The target is the ribonuclease P protein component from Propionibacteriaceae.

Target sequence: MHVRRPDTQNPPEATRVGFVVSKKVGNAVTRNRVKRRLRHIVATLEAPFPTDVVVRALPSAAVAGPELRDDVAGAWRRAFSKAA

Starting binder sequence: QSEIIIYDSASDSLLAGEDKLSKEQKKQLKELLKVKKKPDYDEEDEEKIIEKYNLYTPVQIGNIIIYVLPKQ

Predicted starting complex, target first:
């Protein structure tokens, strides 16, 4: 079946992670801080197979406390499990 | 397990891997994102789009939503 994207002859060798932080989260300083927290957390996680991942922060993520790490890790694991 | 490359886009778009998506996948992803931008966003609306298109498998915990492109 030939429904693959045009890049099927060059499949991803690594998992690529992009971040989406809504402008409703705050100003640029606040959004960059949220992205930096998310990048540090994601760097500690494992990707069981190469794919594309988007991590989106809803507005209240700007005031997230220590639960952020567990929330990201849990959502990451569950999302990869469902995508397998 | 795979290596992780963090794509640092200056935009707040879903552009990680966008050039690897088909036109249909891009359209379906944009529809999903329009639903999540609504002030009265409802998780049931997102689930219906995901079931219909099977494009990404979103998971939300707290204020974080993670979308993973299904394994090919």
């Amino acid at each position: 079946m030939h429904v693959r994207r045009p890049d099927t002859q060059n499949p991803p060798e690594a998992t690529r992670v992009g971040f989406v932080v809504s402008k409703k989260v705050g100003n640029a300083v606040t959004r960059n801080r949220v992205k930096r927290r998310l990048r540090h957390i994601v760097a500690t996680l494992e990707a069981p197979f190469p794919t594309d991942v988007v991590v989106r922060a809803l507005p209240s993520a700007a005031v997230a406390g220590p639960e952020l790490r567990d929330d990201v890790a849990g959502a990451w694991r569950r999302a990869f499990s469902k995508a397998a | 397990q795979s290596e992780i490359i963090i794509y640092d886009s200056a935009s707040d778009s879903l552009l990680a891997g966008e050039d690897k998506l088909s036109k249909e996948q891009k359209k379906q992803l944009k529809e999903l994102l329009k639903v999540k931008k609504k002030p009265d966003y409802d998780e049931e609306d997102e689930e219906k789009i995901i079931e219909k298109y099977n494009l990404y498998t979103p998971v939300q915990i707290g204020n974080i939503i993670i979308y993973v492109l299904p394994k090919q």

Nothing here has been measured: every structure and every effect on binding is a computed prediction.

## Candidate 1: Ile61Asn

Binder Ile61, on the second strand, rests against target helix residues Asp71, Gly74 and Ala75. With asparagine there, predicted affinity is about the same, and the parent sequence stays. Asn61 hydrogen-bonds to target Arg78 and to the backbone of Asp70 and Asp71, which may offset the lost hydrophobic packing.

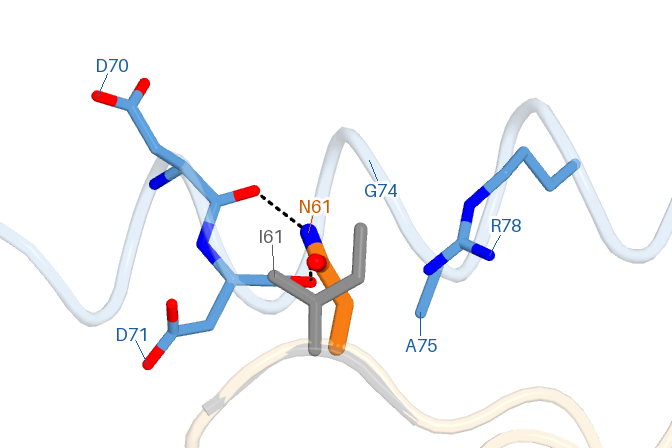
Ile61Asn, with the old side chain gray, the new one orange, and target Asp70, Asp71, Gly74, Ala75 and Arg78 blue. Dashes in these pictures mark polar contacts in a single prediction; the discussion ignores those that don't recur across predictions.

## Candidate 2: Gln1Lys + Gln60Phe

The binder's N-terminal Gln1 lies against target Glu46, while Gln60 on the second strand grazes target Leu58. The pair is predicted to weaken binding greatly and is dropped. The binder can no longer be placed reliably, and neither substitution can be singled out.

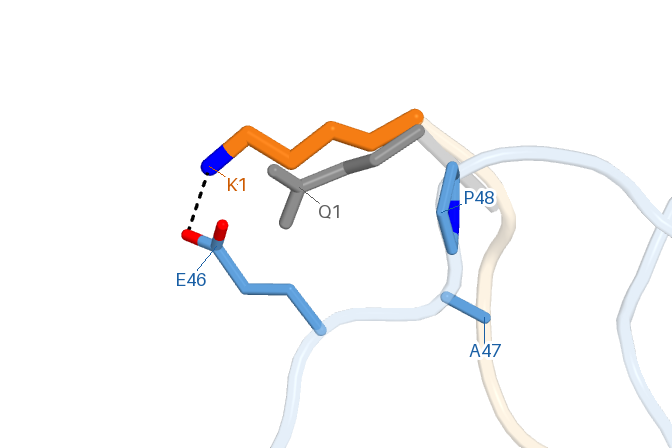
Gln1Lys beside target Glu46, Ala47 and Pro48.

## Candidate 3: Tyr67Leu

On the binder's third strand, Tyr67 pairs its backbone with target Val54 and contacts both Val54 and Arg56. Leucine scores far below the parent sequence. No dependable binding mode emerges, perhaps because leucine cannot cover this target strand as a broad aromatic ring does.

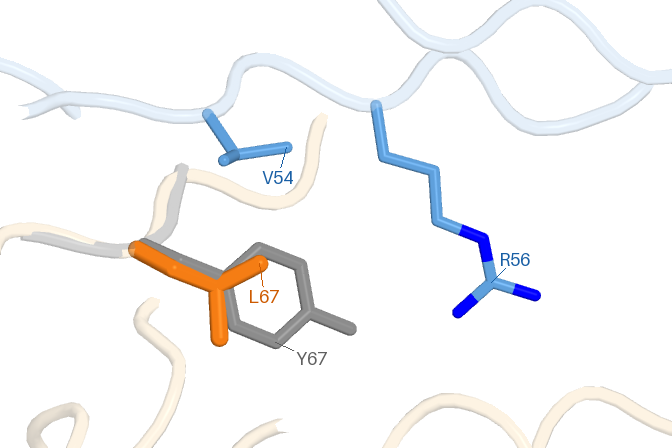
Tyr67Leu with target Val54 and Arg56.

## Candidate 4: Gly62Val

Gly62 sits in the turn between the binder's second and third strands, just brushing target Asp71. Valine brings a large predicted loss, and the binder's position becomes uncertain. Tight turns often need backbone angles that glycine adopts easily and valine resists, so the hairpin may be distorted.

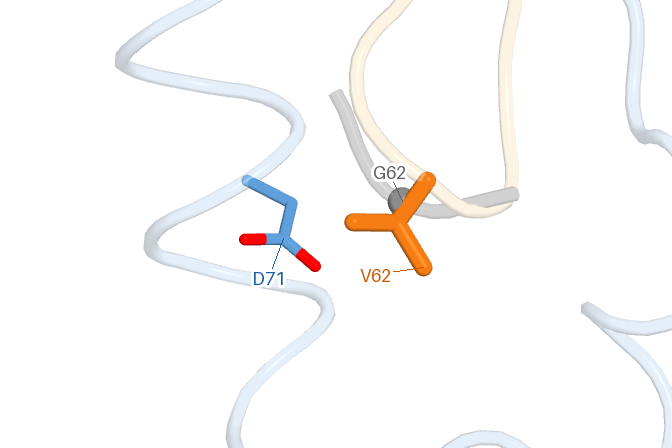
Gly62Val near target Asp71.

## Candidate 5: Leu21Trp + Lys37Ala

Neither binder Leu21, in a loop, nor Lys37, in the second helix, touches the target consistently. Predicted affinity hardly moves, and neither substitution is kept. The new residues also lack lasting target contacts, which probably explains the indifference.

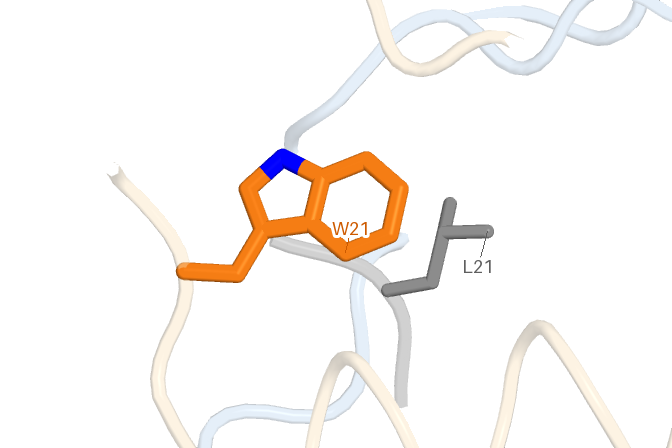
Leu21Trp, with the old binder laid onto the new pose and no target residue near enough to draw.

## Candidate 6: Ser9Asn

Ser9 lies in the loop after the binder's first strand and has no regular partner on the target. Asparagine scores level with the parent sequence, which is retained. Asn9 only skims target Lys35, and a new salt bridge between binder Glu46 and target Arg56 brings no evident benefit.

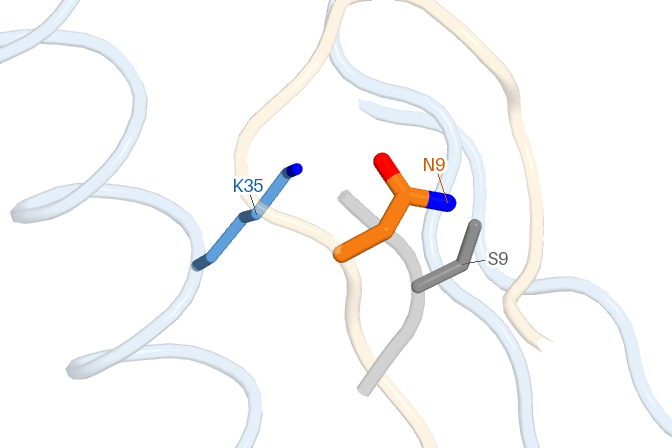
Ser9Asn next to target Lys35.

## Candidate 7: Leu14Trp + Leu21Trp

Leu14, in the binder's first helix, touches target Val54, whereas binder Leu21 has no stable contact. The two tryptophans leave predicted binding essentially unchanged and are not adopted.

The binder shifts: Trp14 loses steady contact, while Trp21 reaches target Arg16. Binder Glu46 also meets target Val20, and binder Tyr67 hydrogen-bonds to target Arg56. Gains and losses seem to cancel.

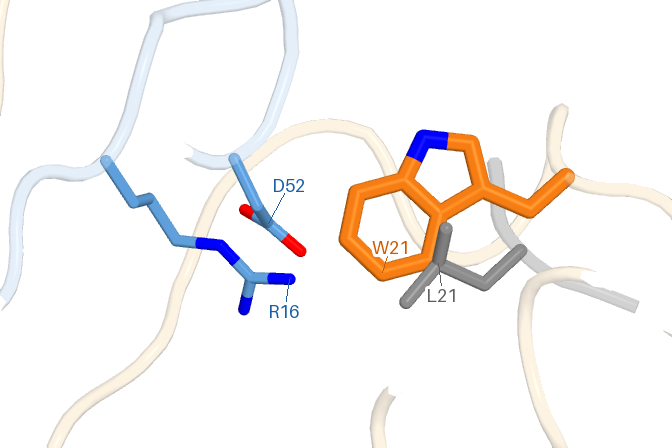
Leu21Trp with target Arg16 and Asp52, the old binder superimposed on the new pose.

## Candidate 8: Gln1Pro + Thr57Val

Binder Gln1 contacts target Glu46, and Thr57, on the second strand, leans on target Lys82. Together these substitutions are predicted to strengthen binding greatly, and both enter the parent sequence.

Pro1 still touches target Glu46, while Val57 meets target Ala83 as well as Lys82. Elsewhere, binder Ile6 picks up target Val42, and binder Tyr67 hydrogen-bonds to target Arg56. Exchanging threonine's hydroxyl for a methyl plausibly suits the nonpolar surface of this target helix, although this candidate cannot separate the two substitutions.

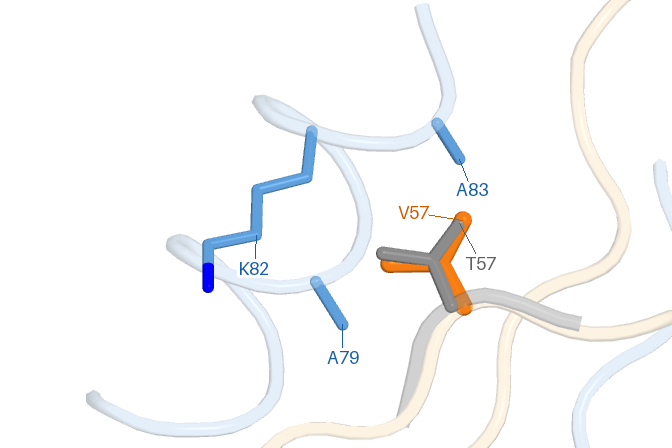
Thr57Val against target Ala79, Lys82 and Ala83.

## Candidate 9: Asn63Leu

In the binder's hairpin turn, Asn63 pairs its backbone with target Leu58, hydrogen-bonds to target Ser60, and nestles against Ser60 and Ala61. Leucine is predicted to destabilize the complex severely.

Leu63 keeps the backbone pairing and adds packing against target Leu58, but the Ser60 hydrogen bond disappears. Binder Ser2 also loses contact with target Ala47 and Phe49, and binder Asp8 loses its salt bridge to target Lys35. A small polar residue probably suits this turn better.

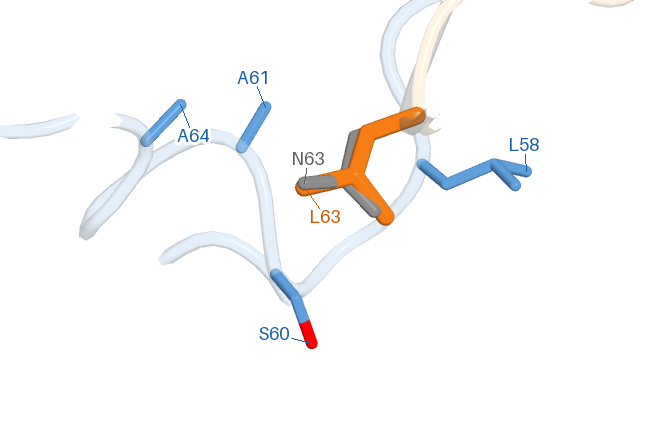
Asn63Leu among target Leu58, Ser60, Ala61 and Ala64.

## Candidate 10: Ile64Lys

Ile64, on the binder's third strand, occupies a hydrophobic patch formed by target Leu38, Ala57, Leu68 and Val72. Predicted affinity is far lower with lysine, and no reliable complex is found. The likely cost is burying a charge among nonpolar side chains.

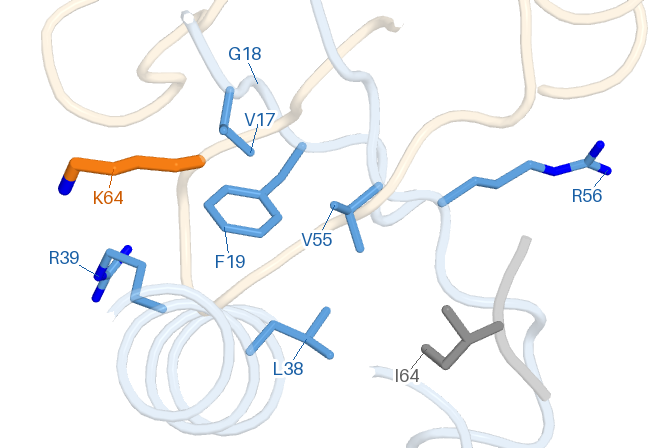
Ile64Lys laid onto the earlier design's pose, with target residues including Phe19, Leu38, Arg39 and Val55.

## Candidate 11: Ser9His

In the current parent sequence, binder Ser9 lightly touches target Gly18 and Phe19. Histidine produces a large predicted loss. His9 only grazes Phe19, while binder Pro1 and Ser2 lose their packing against target Glu46 and Ala47, respectively. Since asparagine is tolerated in the starting binder, the bulkier ring may be the problem, but the local contacts do not explain so large an effect.

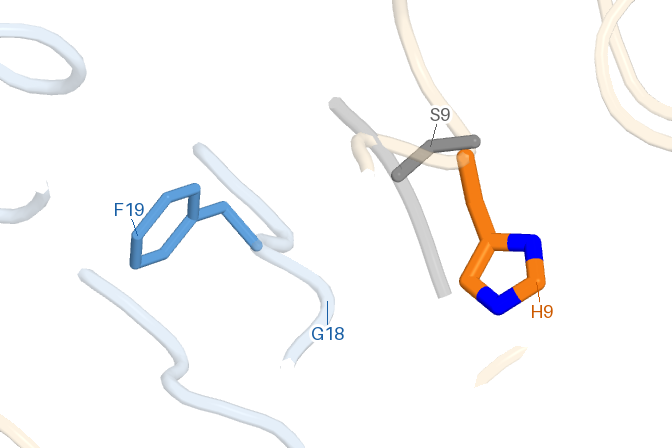
Ser9His beside target Gly18 and Phe19.

## Candidate 12: Ile6Ala + Glu51Lys

Ile6, on the binder's first strand, sits against target Phe19, Arg39 and Val42, and Glu51, in the third helix, just reaches target Arg56. This candidate scores far below the parent sequence.

The binder shifts, leaving Ala6 in faint contact with target Val17, Phe19 and Arg39, and Lys51 without a steady partner. The salt bridge from binder Asp8 to target Lys35 also goes. Lost bulk at position 6 and a positive charge near target Arg56 could each contribute.

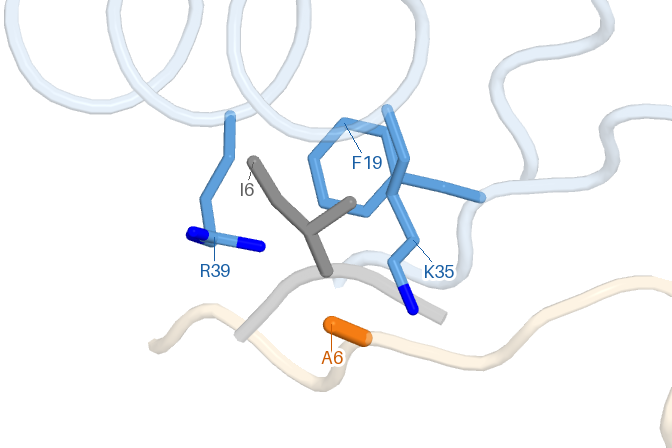
Ile6Ala with target Phe19, Lys35 and Arg39, the old binder overlaid on the new pose.

## Candidate 13: Ile6Gln

Binder Ile6, with its contacts to target Phe19, Arg39 and Val42, now changes alone. The result is a clear predicted gain, and Gln6 joins the parent sequence.

Glutamine keeps those contacts and adds hydrogen bonds to both the backbone and the side chain of target Arg39, although binder Pro1 loosens from target Glu46. It seems long enough to preserve the packing while offering an amide to the polar groups at this site.

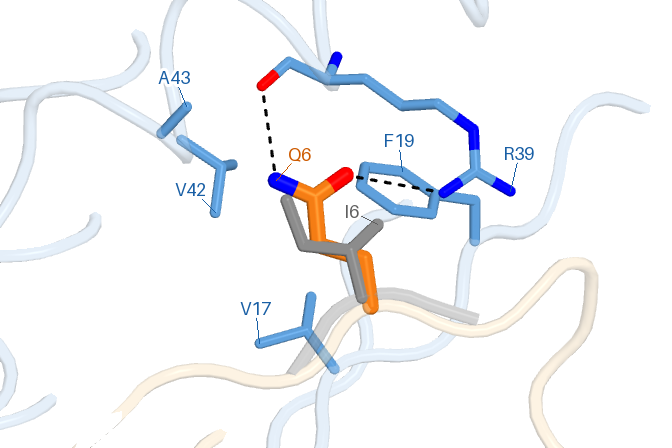
Ile6Gln among target Val17, Phe19, Arg39, Val42 and Ala43.

## Candidate 14: Glu43Met + Asn63Trp

Glu43, in the binder's third helix, touches target Val20 and Val21, hydrogen-bonds to the Val21 backbone and forms a salt bridge with target Lys35. Binder Asn63 hydrogen-bonds to target Leu58 and Ser60. Replacing both is predicted to weaken binding sharply.

Met43 has no lasting target contact, and neighboring Asp42 loses contacts with target Ser22 and Lys23. Trp63 keeps the backbone pairing but, like leucine, gives up hydrogen bonding to Ser60. Either set of lost polar interactions could be responsible.

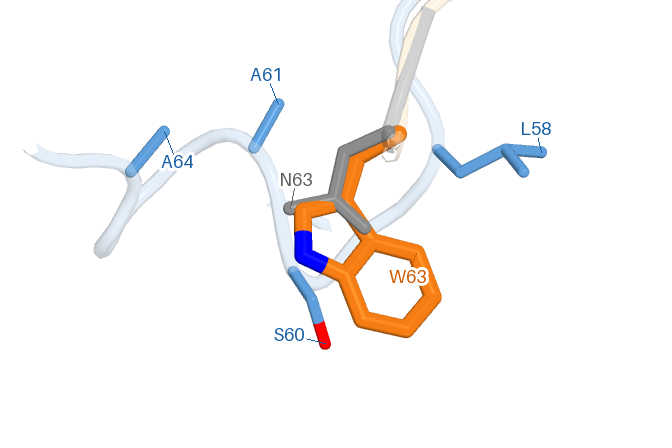
Asn63Trp with target Leu58, Ser60, Ala61 and Ala64.

## Candidate 15: Glu47Ala

Binder Glu47, also in the third helix, lies against target Arg56 and forms a salt bridge with it. Predicted affinity is higher with alanine, so the substitution is carried forward.

Binder Ala47 still touches Arg56. New contacts link binder Ser13, Leu14 and Tyr41 to target Arg16, Asp52 and Lys23, respectively, while binder Glu44 loses its salt bridge to target Lys24. The smaller side chain may let the helices settle differently, with binder Glu44 and Glu51 supplying the charge partners for Arg56.

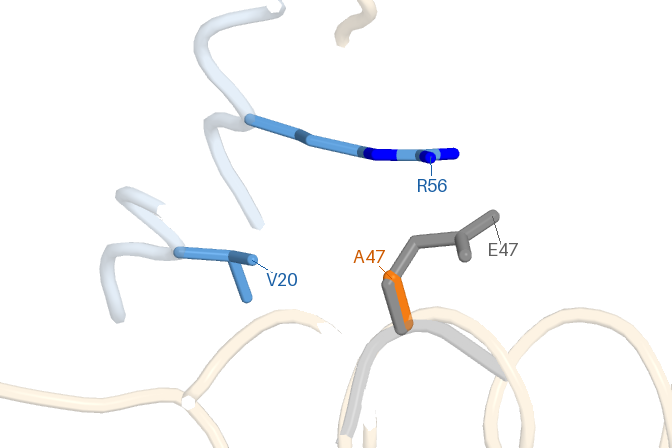
Glu47Ala near target Val20 and Arg56.

## Candidate 16: Pro1Ser

Binder Pro1 now makes only glancing contact with target Glu46, Ala47 and Pro48. Serine makes no appreciable difference to predicted affinity, so proline stays. Ser1 brushes the same residues, suggesting that the gain in candidate 8 does not require proline specifically.

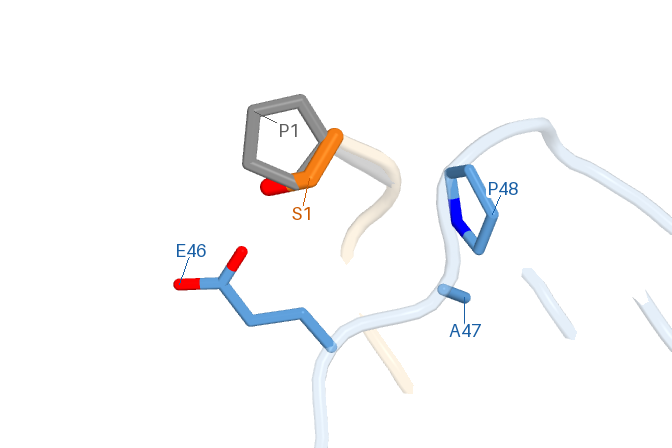
Pro1Ser beside target Glu46, Ala47 and Pro48.

## Candidate 17: Pro1Val

The same binder proline, at the edge of target Glu46, Ala47 and Pro48, becomes valine. This is predicted to destabilize the complex greatly. Val1 makes the same faint contacts, though binder Gln6 loses its packing against target Val42. These small changes do not readily account for the size of the loss.

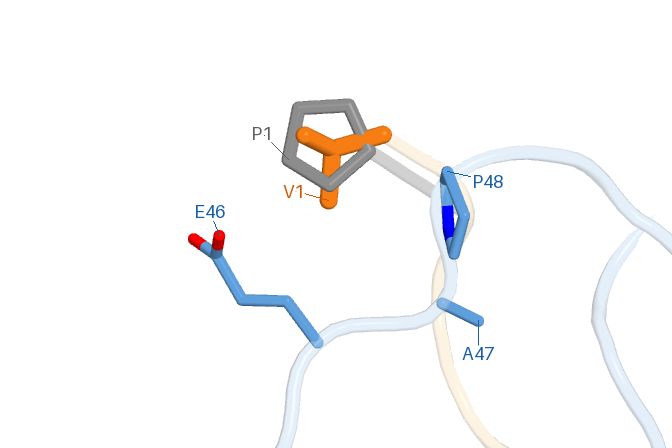
Pro1Val next to target Glu46, Ala47 and Pro48.

## Candidate 18: Glu43Tyr

Binder Glu43 touches target Val20, hydrogen-bonds to the backbone of target Val21 and pairs with target Lys35. Tyrosine scores below the parent sequence and is not kept.

Tyr43 rests on Val21 without the hydrogen bond or salt bridge, and binder Asp42 lets go of target Ser22. A new salt bridge from binder Lys20 to target Glu13 apparently cannot compensate, which suggests that the carboxylate at position 43 matters.

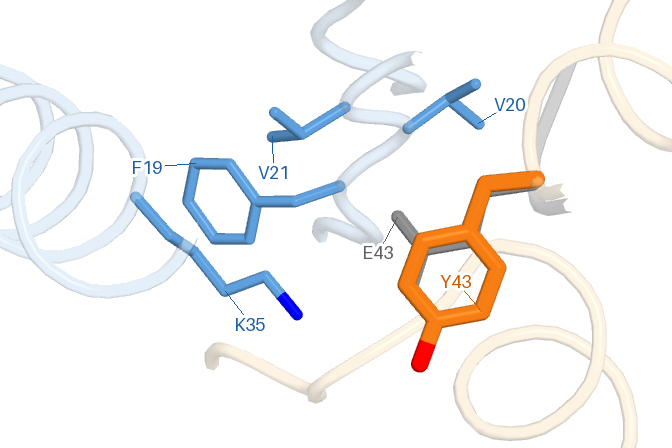
Glu43Tyr with target Phe19, Val20, Val21 and Lys35.

## The final design

Candidate 15 is the best overall. It carries Gln1Pro + Ile6Gln + Glu47Ala + Thr57Val, and its predicted affinity is far higher than that of the starting binder.

Final sequence: PSEIIQYDSASDSLLAGEDKLSKEQKKQLKELLKVKKKPDYDEEDEAKIIEKYNLYVPVQIGNIIIYVLPKQ

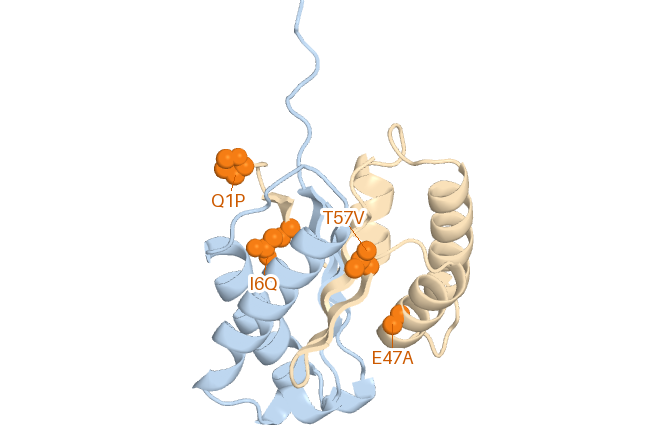
The whole final complex, with the target pale blue, the binder pale orange and the side chains that differ from the start as orange spheres.

## What this target wants from a binder

The predictions favor a binder that pairs its backbone with two target segments: binder residues 3 to 7 with target Thr15 and Val17, and binder residues 63 to 69 with target Asp52 to Leu58. Nonpolar side chains at binder positions 57, 59, 64, 66 and 68 cover the adjoining target helix and strand, and position 67 favors tyrosine over leucine. Position 61 accepts either isoleucine or asparagine.

Polar side chains are favored where they have specific partners: binder Gln6 with target Arg39, binder Asp8 and Glu43 with target Lys35, and binder Asn63 beside target Ser60. A salt bridge is not automatically an asset, since alanine scores above glutamate at binder position 47.

The predictions argue against a positive charge at binder position 64, valine in place of Gly62, large hydrophobic residues at 63 and removal of the acid at 43. They also disfavor histidine at 9 and valine at 1, so even positions with little target contact are not necessarily free to vary.